# Mutating a nanobody against a HIT domain-containing protein

The target is a HIT domain-containing protein from Hahella.

Target sequence: MPDCLFCLIAKDHEPSSCVFEDADCKVFLDIYPVSKGHMLIIPKNHYVTYDELSDRLRESLSKVTHLMCKAVMASDLAPLGYNIQVNNGTAANQHVPHLHIHVIPRYRGDVIKVMTHFLLQAPGIFIGKRSHKSLSPVVDIIRSAISDLENQPTISTG

Starting nanobody, numbered sequentially along the chain: QVQLVESGGGLVQAGGSLRLACIASGRTDSILAMAWFRQAPGKEREFVAAIKFGNDKTYYGESVKGRFTISRDNAKNTVYLQMNRLKPEDTAVYFCAAMIQRVGYYSREEQYSFWGQGTQVTVSS

Here is the predicted structure of the unmutated complex.
Amino acid sequence: MPDCLFCLIAKDHEPSSCVFEDADCKVFLDIYPVSKGHMLIIPKNHYVTYDELSDRLRESLSKVTHLMCKAVMASDLAPLGYNIQVNNGTAANQHVPHLHIHVIPRYRGDVIKVMTHFLLQAPGIFIGKRSHKSLSPVVDIIRSAISDLENQPTISTG
Amino acid sequence: QVQLVESGGGLVQAGGSLRLACIASGRTDSILAMAWFRQAPGKEREFVAAIKFGNDKTYYGESVKGRFTISRDNAKNTVYLQMNRLKPEDTAVYFCAAMIQRVGYYSREEQYSFWGQGTQVTVSS
């Protein structure tokens, strides 16, 4: 889709704070993060909702999501847990009509901050935009954790 | 899953030119980027050049910038390295490499999952 923001990010036609990429998927930091390390995982091809995915792409996204969850938990961000969230359709607060899986790291005492973030997501009003420069240290932390996981002896090269 | 075959190496006099080719086969739809690395005897493997599939953005090592050009035939999964104004210091085995996922810089050899056998380039004075 020529005017889809996430299609443009997938094709490197729009800047992003990318932490991981393969043939099917791209992972980047949300510029309106719910929490430090809030990632978006997208298919590079345009799909709107989760139920539209082919079996192959669903499996690909699931593998990448699992890797990101392992990486963020092993990272210096030191979250206590995380949410995985997929919003499918306008009624479910899907503001960009391109499938994106949220990985939202969770920290001690963050309930009010997280709830406040969701309440302030009224259409057309988003507060807390982060620049790509300000996100760069978080990118480095997550990338380092991903690289460490890939260097473990059980990681396949084939 | 991905096989890489290099060609075009050989002997050339200093100041001359060579064109290397790398043909990818197998699961080529998974390739994000392809690169050339080189290794001279007794030295560590050195990044030469990379090209990202999709937007054809290119990256070069400092020692070859301005002299070498990486390019791609978008229909054939073939990557070329045009090497101009060759110096004896360019003598090395040149390896083609393919990246299927990216976590870091295109210049880091650990980012590349598949490697060719290498092709010898010898630059005589």

All structures and outcomes here come from computer predictions, and real binding may differ.

## K52N

Is the predicted effect of K52N on affinity positive, negative, or null?

Result: Negative. The mutation replaces a long, positively charged side chain in the nanobody's CDR2 with a short, neutral amide. Neither the starting design nor the mutant docks convincingly, so contacts cannot explain the decline. The starting design remains the template, the best design so far, on which the next mutant is built.

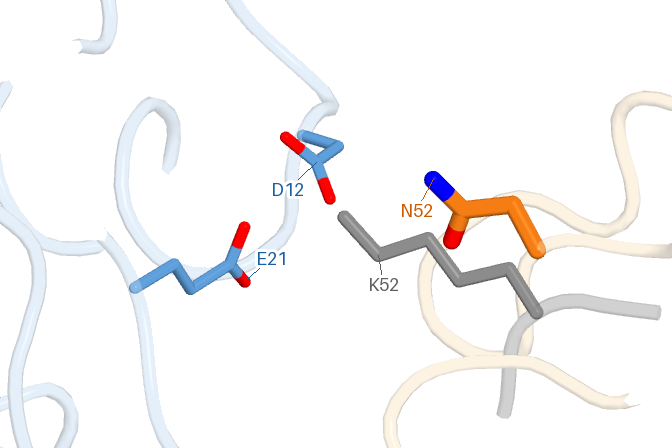
K52N near target D12 and E21, with the old side chain in gray, the new one in orange and target residues in blue. Throughout, dashed lines are the polar contacts of just the one model drawn; the text counts only contacts that most of the models share.

## V103Y

Does V103Y, in CDR3, improve or worsen predicted binding?

Result: It improves it greatly. With valine, the model finds no reliable placement for the nanobody. With tyrosine it does, and the ring lies against target F20, on a strand, and I146, S147 and E150, on a helix. A broad aromatic side chain seems able to span both elements and anchor the loop. This mutant becomes the template.

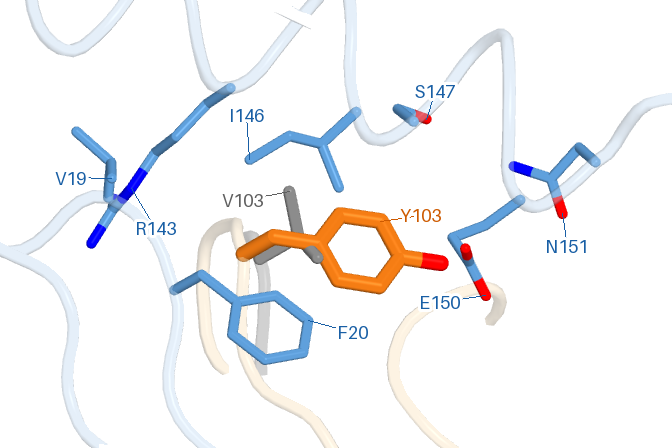
V103Y with target F20, I146, S147, E150 and their neighbors.

## Q101Y

Is predicted binding diminished in the Q101Y mutant?

Result: Yes, it is diminished. Q101, also in CDR3, rests against target F20. Tyrosine keeps that contact and reaches target D22, but the nanobody's neighboring R102 no longer packs against target E21. The bulkier ring may gain its contact at the expense of the loop's fit. The template keeps Q101.

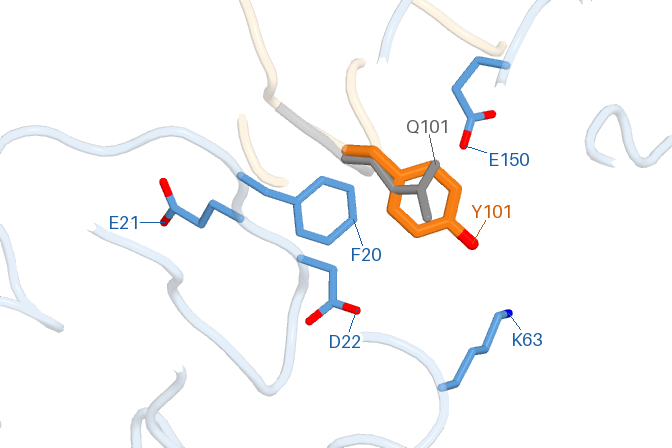
Q101Y with target F20, E21, D22, K63 and E150.

## G104T

What does G104T do to the nanobody's predicted affinity?

Result: It lowers it sharply. G104 follows Y103 in CDR3 and only grazes target R143, yet with threonine the model can no longer place the nanobody with confidence. Glycine takes little room and allows backbone angles that a β-branched residue resists, and either property could matter here. G104 stays.

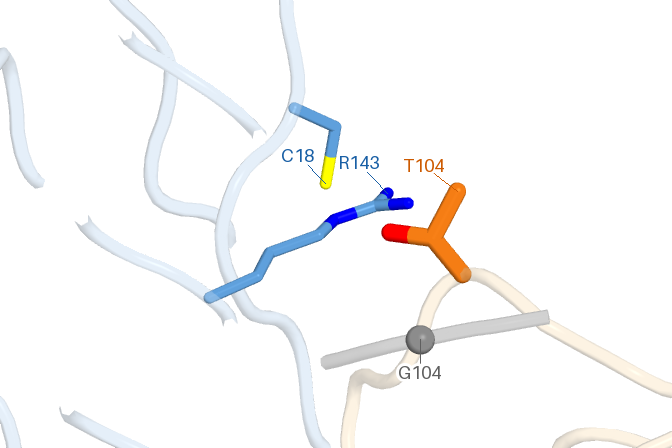
G104T laid onto the template's pose, with target C18 and R143.

## Y103N

Before Y103N goes on the order sheet, is it expected to hurt binding?

Result: Yes, predicted binding suffers. Asparagine still touches target I146 and forms hydrogen bonds to S147 and the backbone of R143, but it gives up the tyrosine's packing against F20 and E150. Elsewhere, the nanobody's Q101 picks up target D22, while R102 loses its packing on E21. The new hydrogen bonds apparently cannot replace the surface covered by the ring, and Y103 stays.

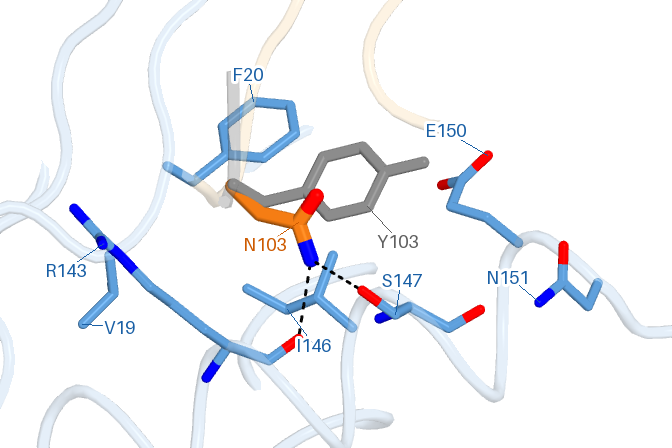
Y103N with target F20, R143, I146, S147 and E150 among the residues drawn.

## Y103I

Is it true that Y103I would leave predicted binding unaffected?

Result: No, it would drop steeply. Isoleucine retains target F20, I146 and S147 and adds packing and a backbone hydrogen bond with R143, while the contact with E150 disappears. Hydrophobicity alone does not seem to be enough, and a branched side chain may fit poorly where a flat ring sat. The contacts do not fully explain why it fares worse than asparagine. The template is unchanged.

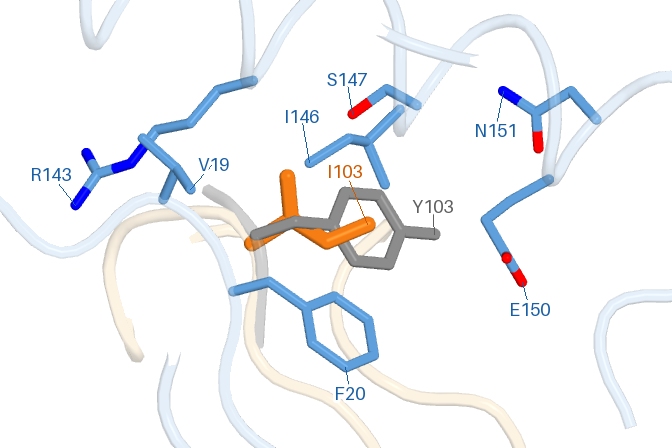
Y103I beside target F20 and the helix carrying R143, I146, S147 and E150.

## Q101H

Is the computed effect of Q101H on affinity positive, negative, or null?

Result: Negative. Histidine keeps the glutamine's contact with target F20 and adds a hydrogen bond to E150. As with Q101Y, however, the nanobody's R102 stops packing against target E21. Two different rings bring the same loss, which suggests that a slim, flexible side chain at 101 lets its neighbor sit better. Q101 is retained.

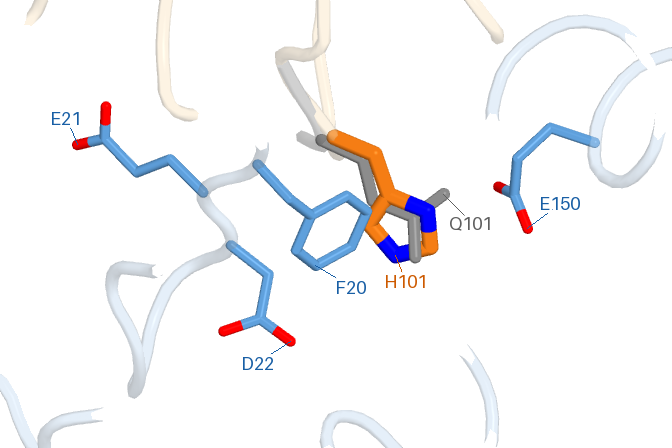
Q101H with target F20, E21, D22 and E150.

## I100M

Does I100M improve or worsen binding in the model?

Result: Neither; it looks neutral. I100, in CDR3, only brushes target E21, D22 and A23, and methionine just as lightly brushes the last two. Hydrogen bonds appear elsewhere, from the nanobody's N55 to target D12 and from Q101 to target E150, without a clear benefit. This peripheral position seems to accept either hydrophobic side chain, and the template keeps I100.

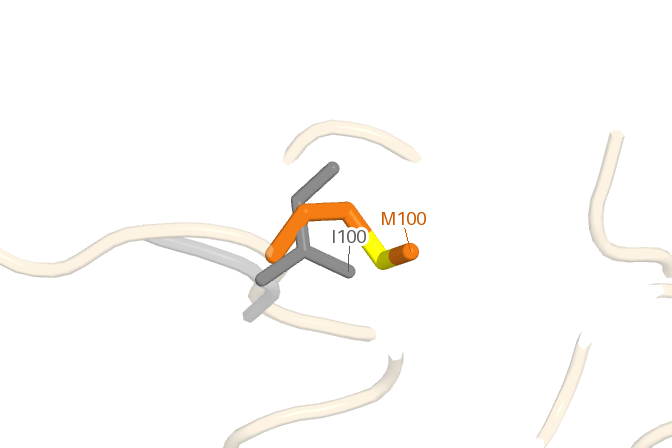
I100M, with no target residue near enough to be drawn.

## S30N

Is binding expected to be diminished in the S30N mutant?

Result: No, it is predicted to stay about the same. S30, in CDR1, makes only glancing contact with A23 in a target loop. The larger asparagine packs against that alanine, but a little more contact with a small residue apparently adds little. The mutation is not carried forward.

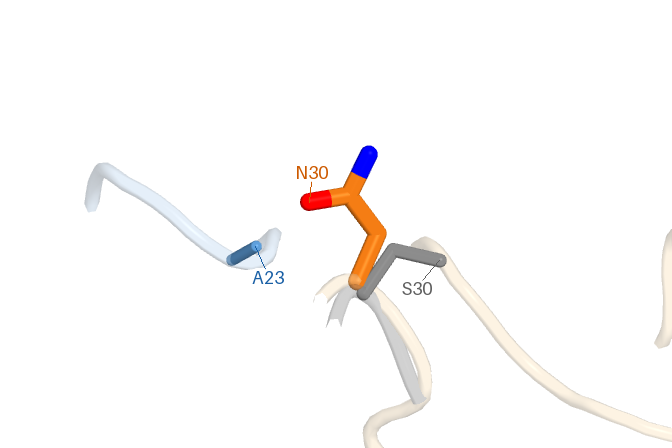
S30N next to target A23.

## Y103H

What does Y103H do to modelled affinity?

Result: It lowers it. Histidine preserves packing against target I146, S147 and E150 and hydrogen-bonds to S147, but loses F20. The nanobody's Q101 gains a hydrogen bond to target E150, while K52 loses a salt bridge with target E21. The smaller ring seems to cover the helix without spanning to the strand. Histidine and asparagine both bond to S147, which may be why they cost less than isoleucine. Y103 stays.

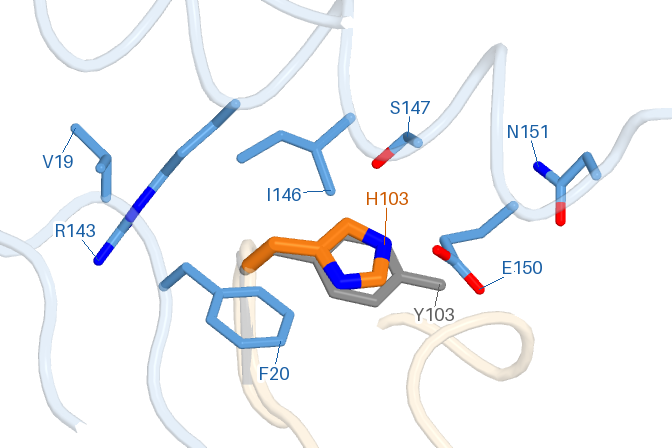
Y103H with target F20, I146, S147, E150 and surrounding residues.

## Y103R

Suppose Y103R is up for ordering: is it predicted to hurt binding?

Result: Yes, and badly. The tyrosine's contacts with target F20, I146, S147 and E150 give way to a complex with no dependable pose. Arginine could in principle pair with E150, but a flexible, charged chain is probably a poor substitute for a ring on this partly hydrophobic patch, especially near the target's positive R143. The template is unchanged.

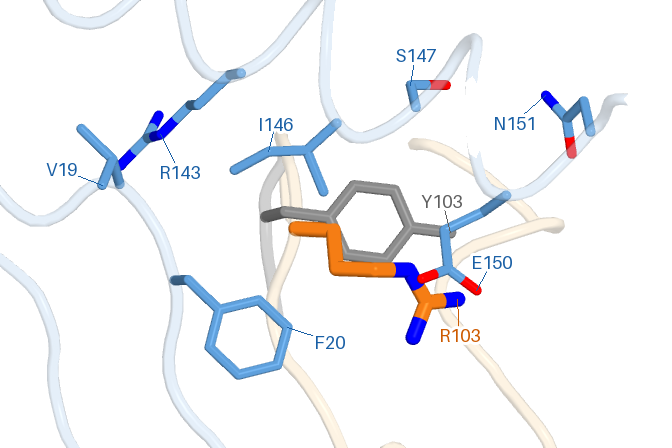
Y103R with target F20, R143, I146 and E150 among the residues drawn.

## S30R

Is it true that S30R would leave computed binding unaffected?

Result: No, it is predicted to rise. Where serine only skimmed target A23, arginine packs against it and forms a salt bridge with target D24. Asparagine also packed on A23 without benefit, so the charge pair is the likely source of the gain. The improvement comes even though R30 lies near the target's like-charged R56 and the nanobody's K52 loses its salt bridge with target E21. This mutant, carrying S30R+V103Y, becomes the template.

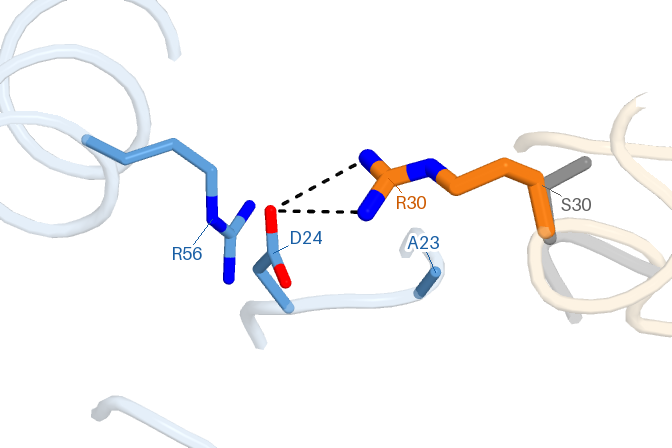
S30R with target A23, D24 and R56.

## F53W

Is the predicted effect of F53W on affinity positive, negative, or null?

Result: Null. Neither phenylalanine nor tryptophan at this CDR2 position makes consistent contact with the target. A larger ring presumably has little to offer when it has no partner to lie against. The template keeps F53.

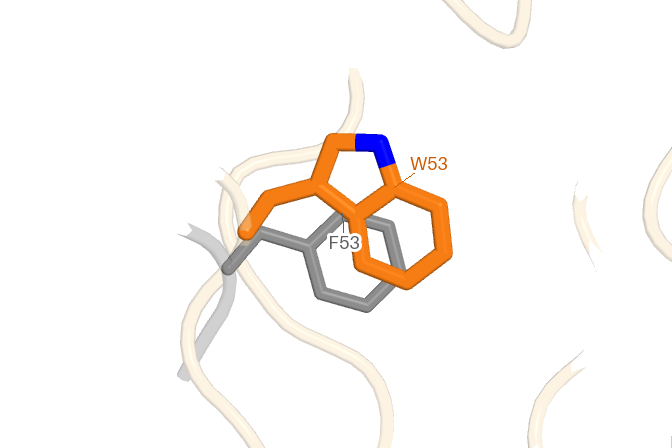
F53W, with no target residue close enough to show.

## Q101Y with R30 in place

On the template that now carries R30, does Q101Y improve or worsen predicted binding?

Result: It worsens it, as before. Tyrosine again adds target D22 to the glutamine's contact with F20, and the nanobody's R102 again loses its packing against target E21. K52 regains its salt bridge with E21 but also comes near the target's positive K26. Seeing the same loss on both templates supports the idea that a ring at 101 disturbs R102. Q101 stays.

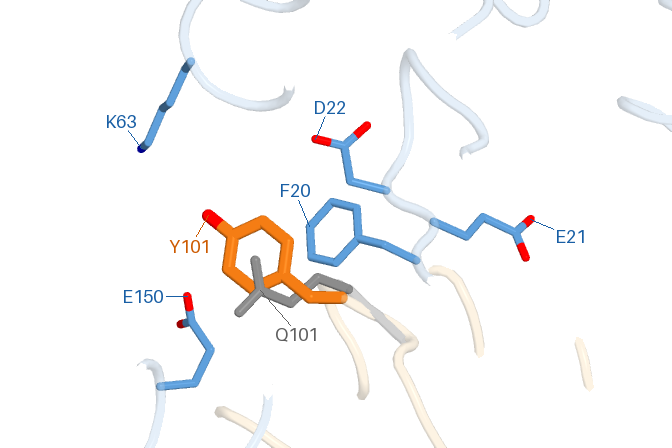
Q101Y on the R30 template, with target F20, E21, D22, K63 and E150.

## Y103V

Is predicted binding diminished when Y103V restores the original valine?

Result: Yes, greatly. Like isoleucine, valine touches target F20, R143 and I146 and makes a backbone hydrogen bond with R143, but it loses both S147 and E150. The nanobody's R102 also stops packing on target E21. New contacts, a salt bridge from K52 to target E21 and packing of Q101 on target D22, do not make up the difference. Even with R30 present, the interface appears to depend on the tyrosine's reach along the helix, and Y103 is kept.

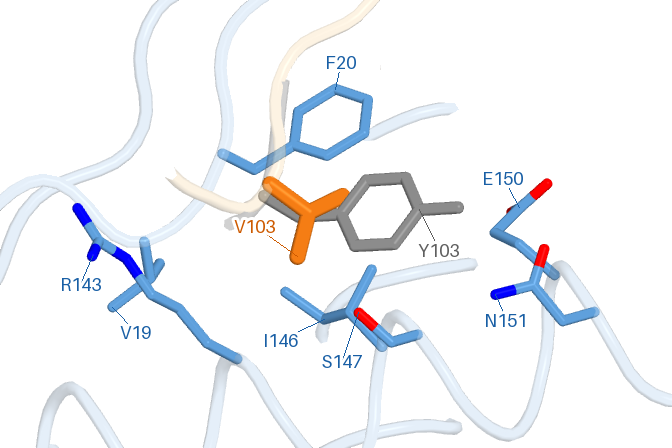
Y103V with target F20, R143, I146, S147, E150 and their neighbors.

## Y103L

What is Y103L expected to do to affinity?

Result: It is predicted to lower it sharply. In place of the tyrosine's packing on target F20, I146, S147 and E150, the model offers no trustworthy arrangement of the complex, so there are no new contacts to interpret. Leucine is not β-branched, which suggests that the trouble with all three aliphatic residues lies more in lacking tyrosine's broad ring and polar tip. The template keeps Y103.

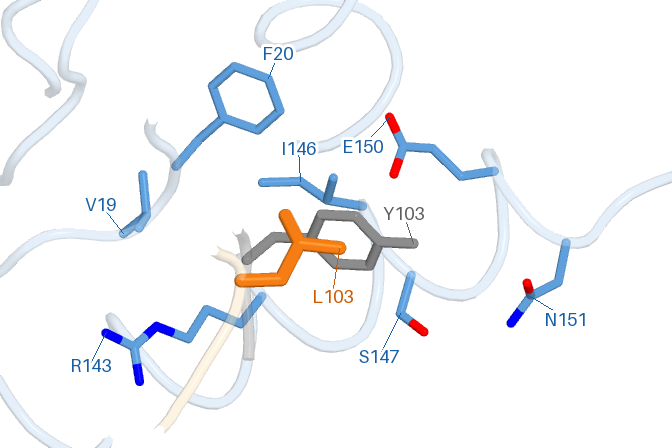
Y103L with target F20, I146, S147 and E150 among the residues drawn.

## What this target wants from a binder

The best design overall is S30R+V103Y. It is predicted to bind far better than the starting nanobody, although its interface is modelled with only moderate confidence.

Final sequence: QVQLVESGGGLVQAGGSLRLACIASGRTDRILAMAWFRQAPGKEREFVAAIKFGNDKTYYGESVKGRFTISRDNAKNTVYLQMNRLKPEDTAVYFCAAMIQRYGYYSREEQYSFWGQGTQVTVSS

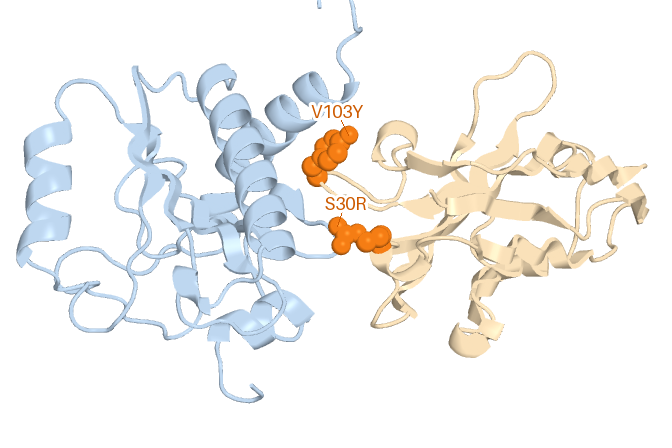
The final complex, with the target in pale blue, the nanobody in pale orange and the mutated side chains, R30 and Y103, as orange spheres.

The predictions favor an interface centered on CDR3. Position 103 prefers tyrosine, which spans target F20 and the helix residues I146, S147 and E150. Beside it, the flexible Q101 rests on F20, and glycine is favored over threonine at 104. R102 holds target E21 through packing, a salt bridge and a backbone-to-backbone hydrogen bond, despite lying near target R143.

Around this center, the predictions favor positive side chains that reach the target's acidic loop residues: R30 pairs with D24, and K52 with D12 in the final model. The nanobody's L32 packs against target E21 and D22, and E110 against target N151. These two and R102 are never mutated, so their importance is inferred from contacts alone.

The changes to avoid are aliphatic residues, arginine or threonine where they proved costliest in the model: valine, isoleucine, leucine or arginine at 103, and threonine at 104. Smaller polar residues at 103, rings at 101 and asparagine at 52 are also disfavored, while the swaps at 53 and 100 offer no predicted gain. An added contact is no guarantee of improvement, and the predictions favor keeping Y103 and R102 well seated.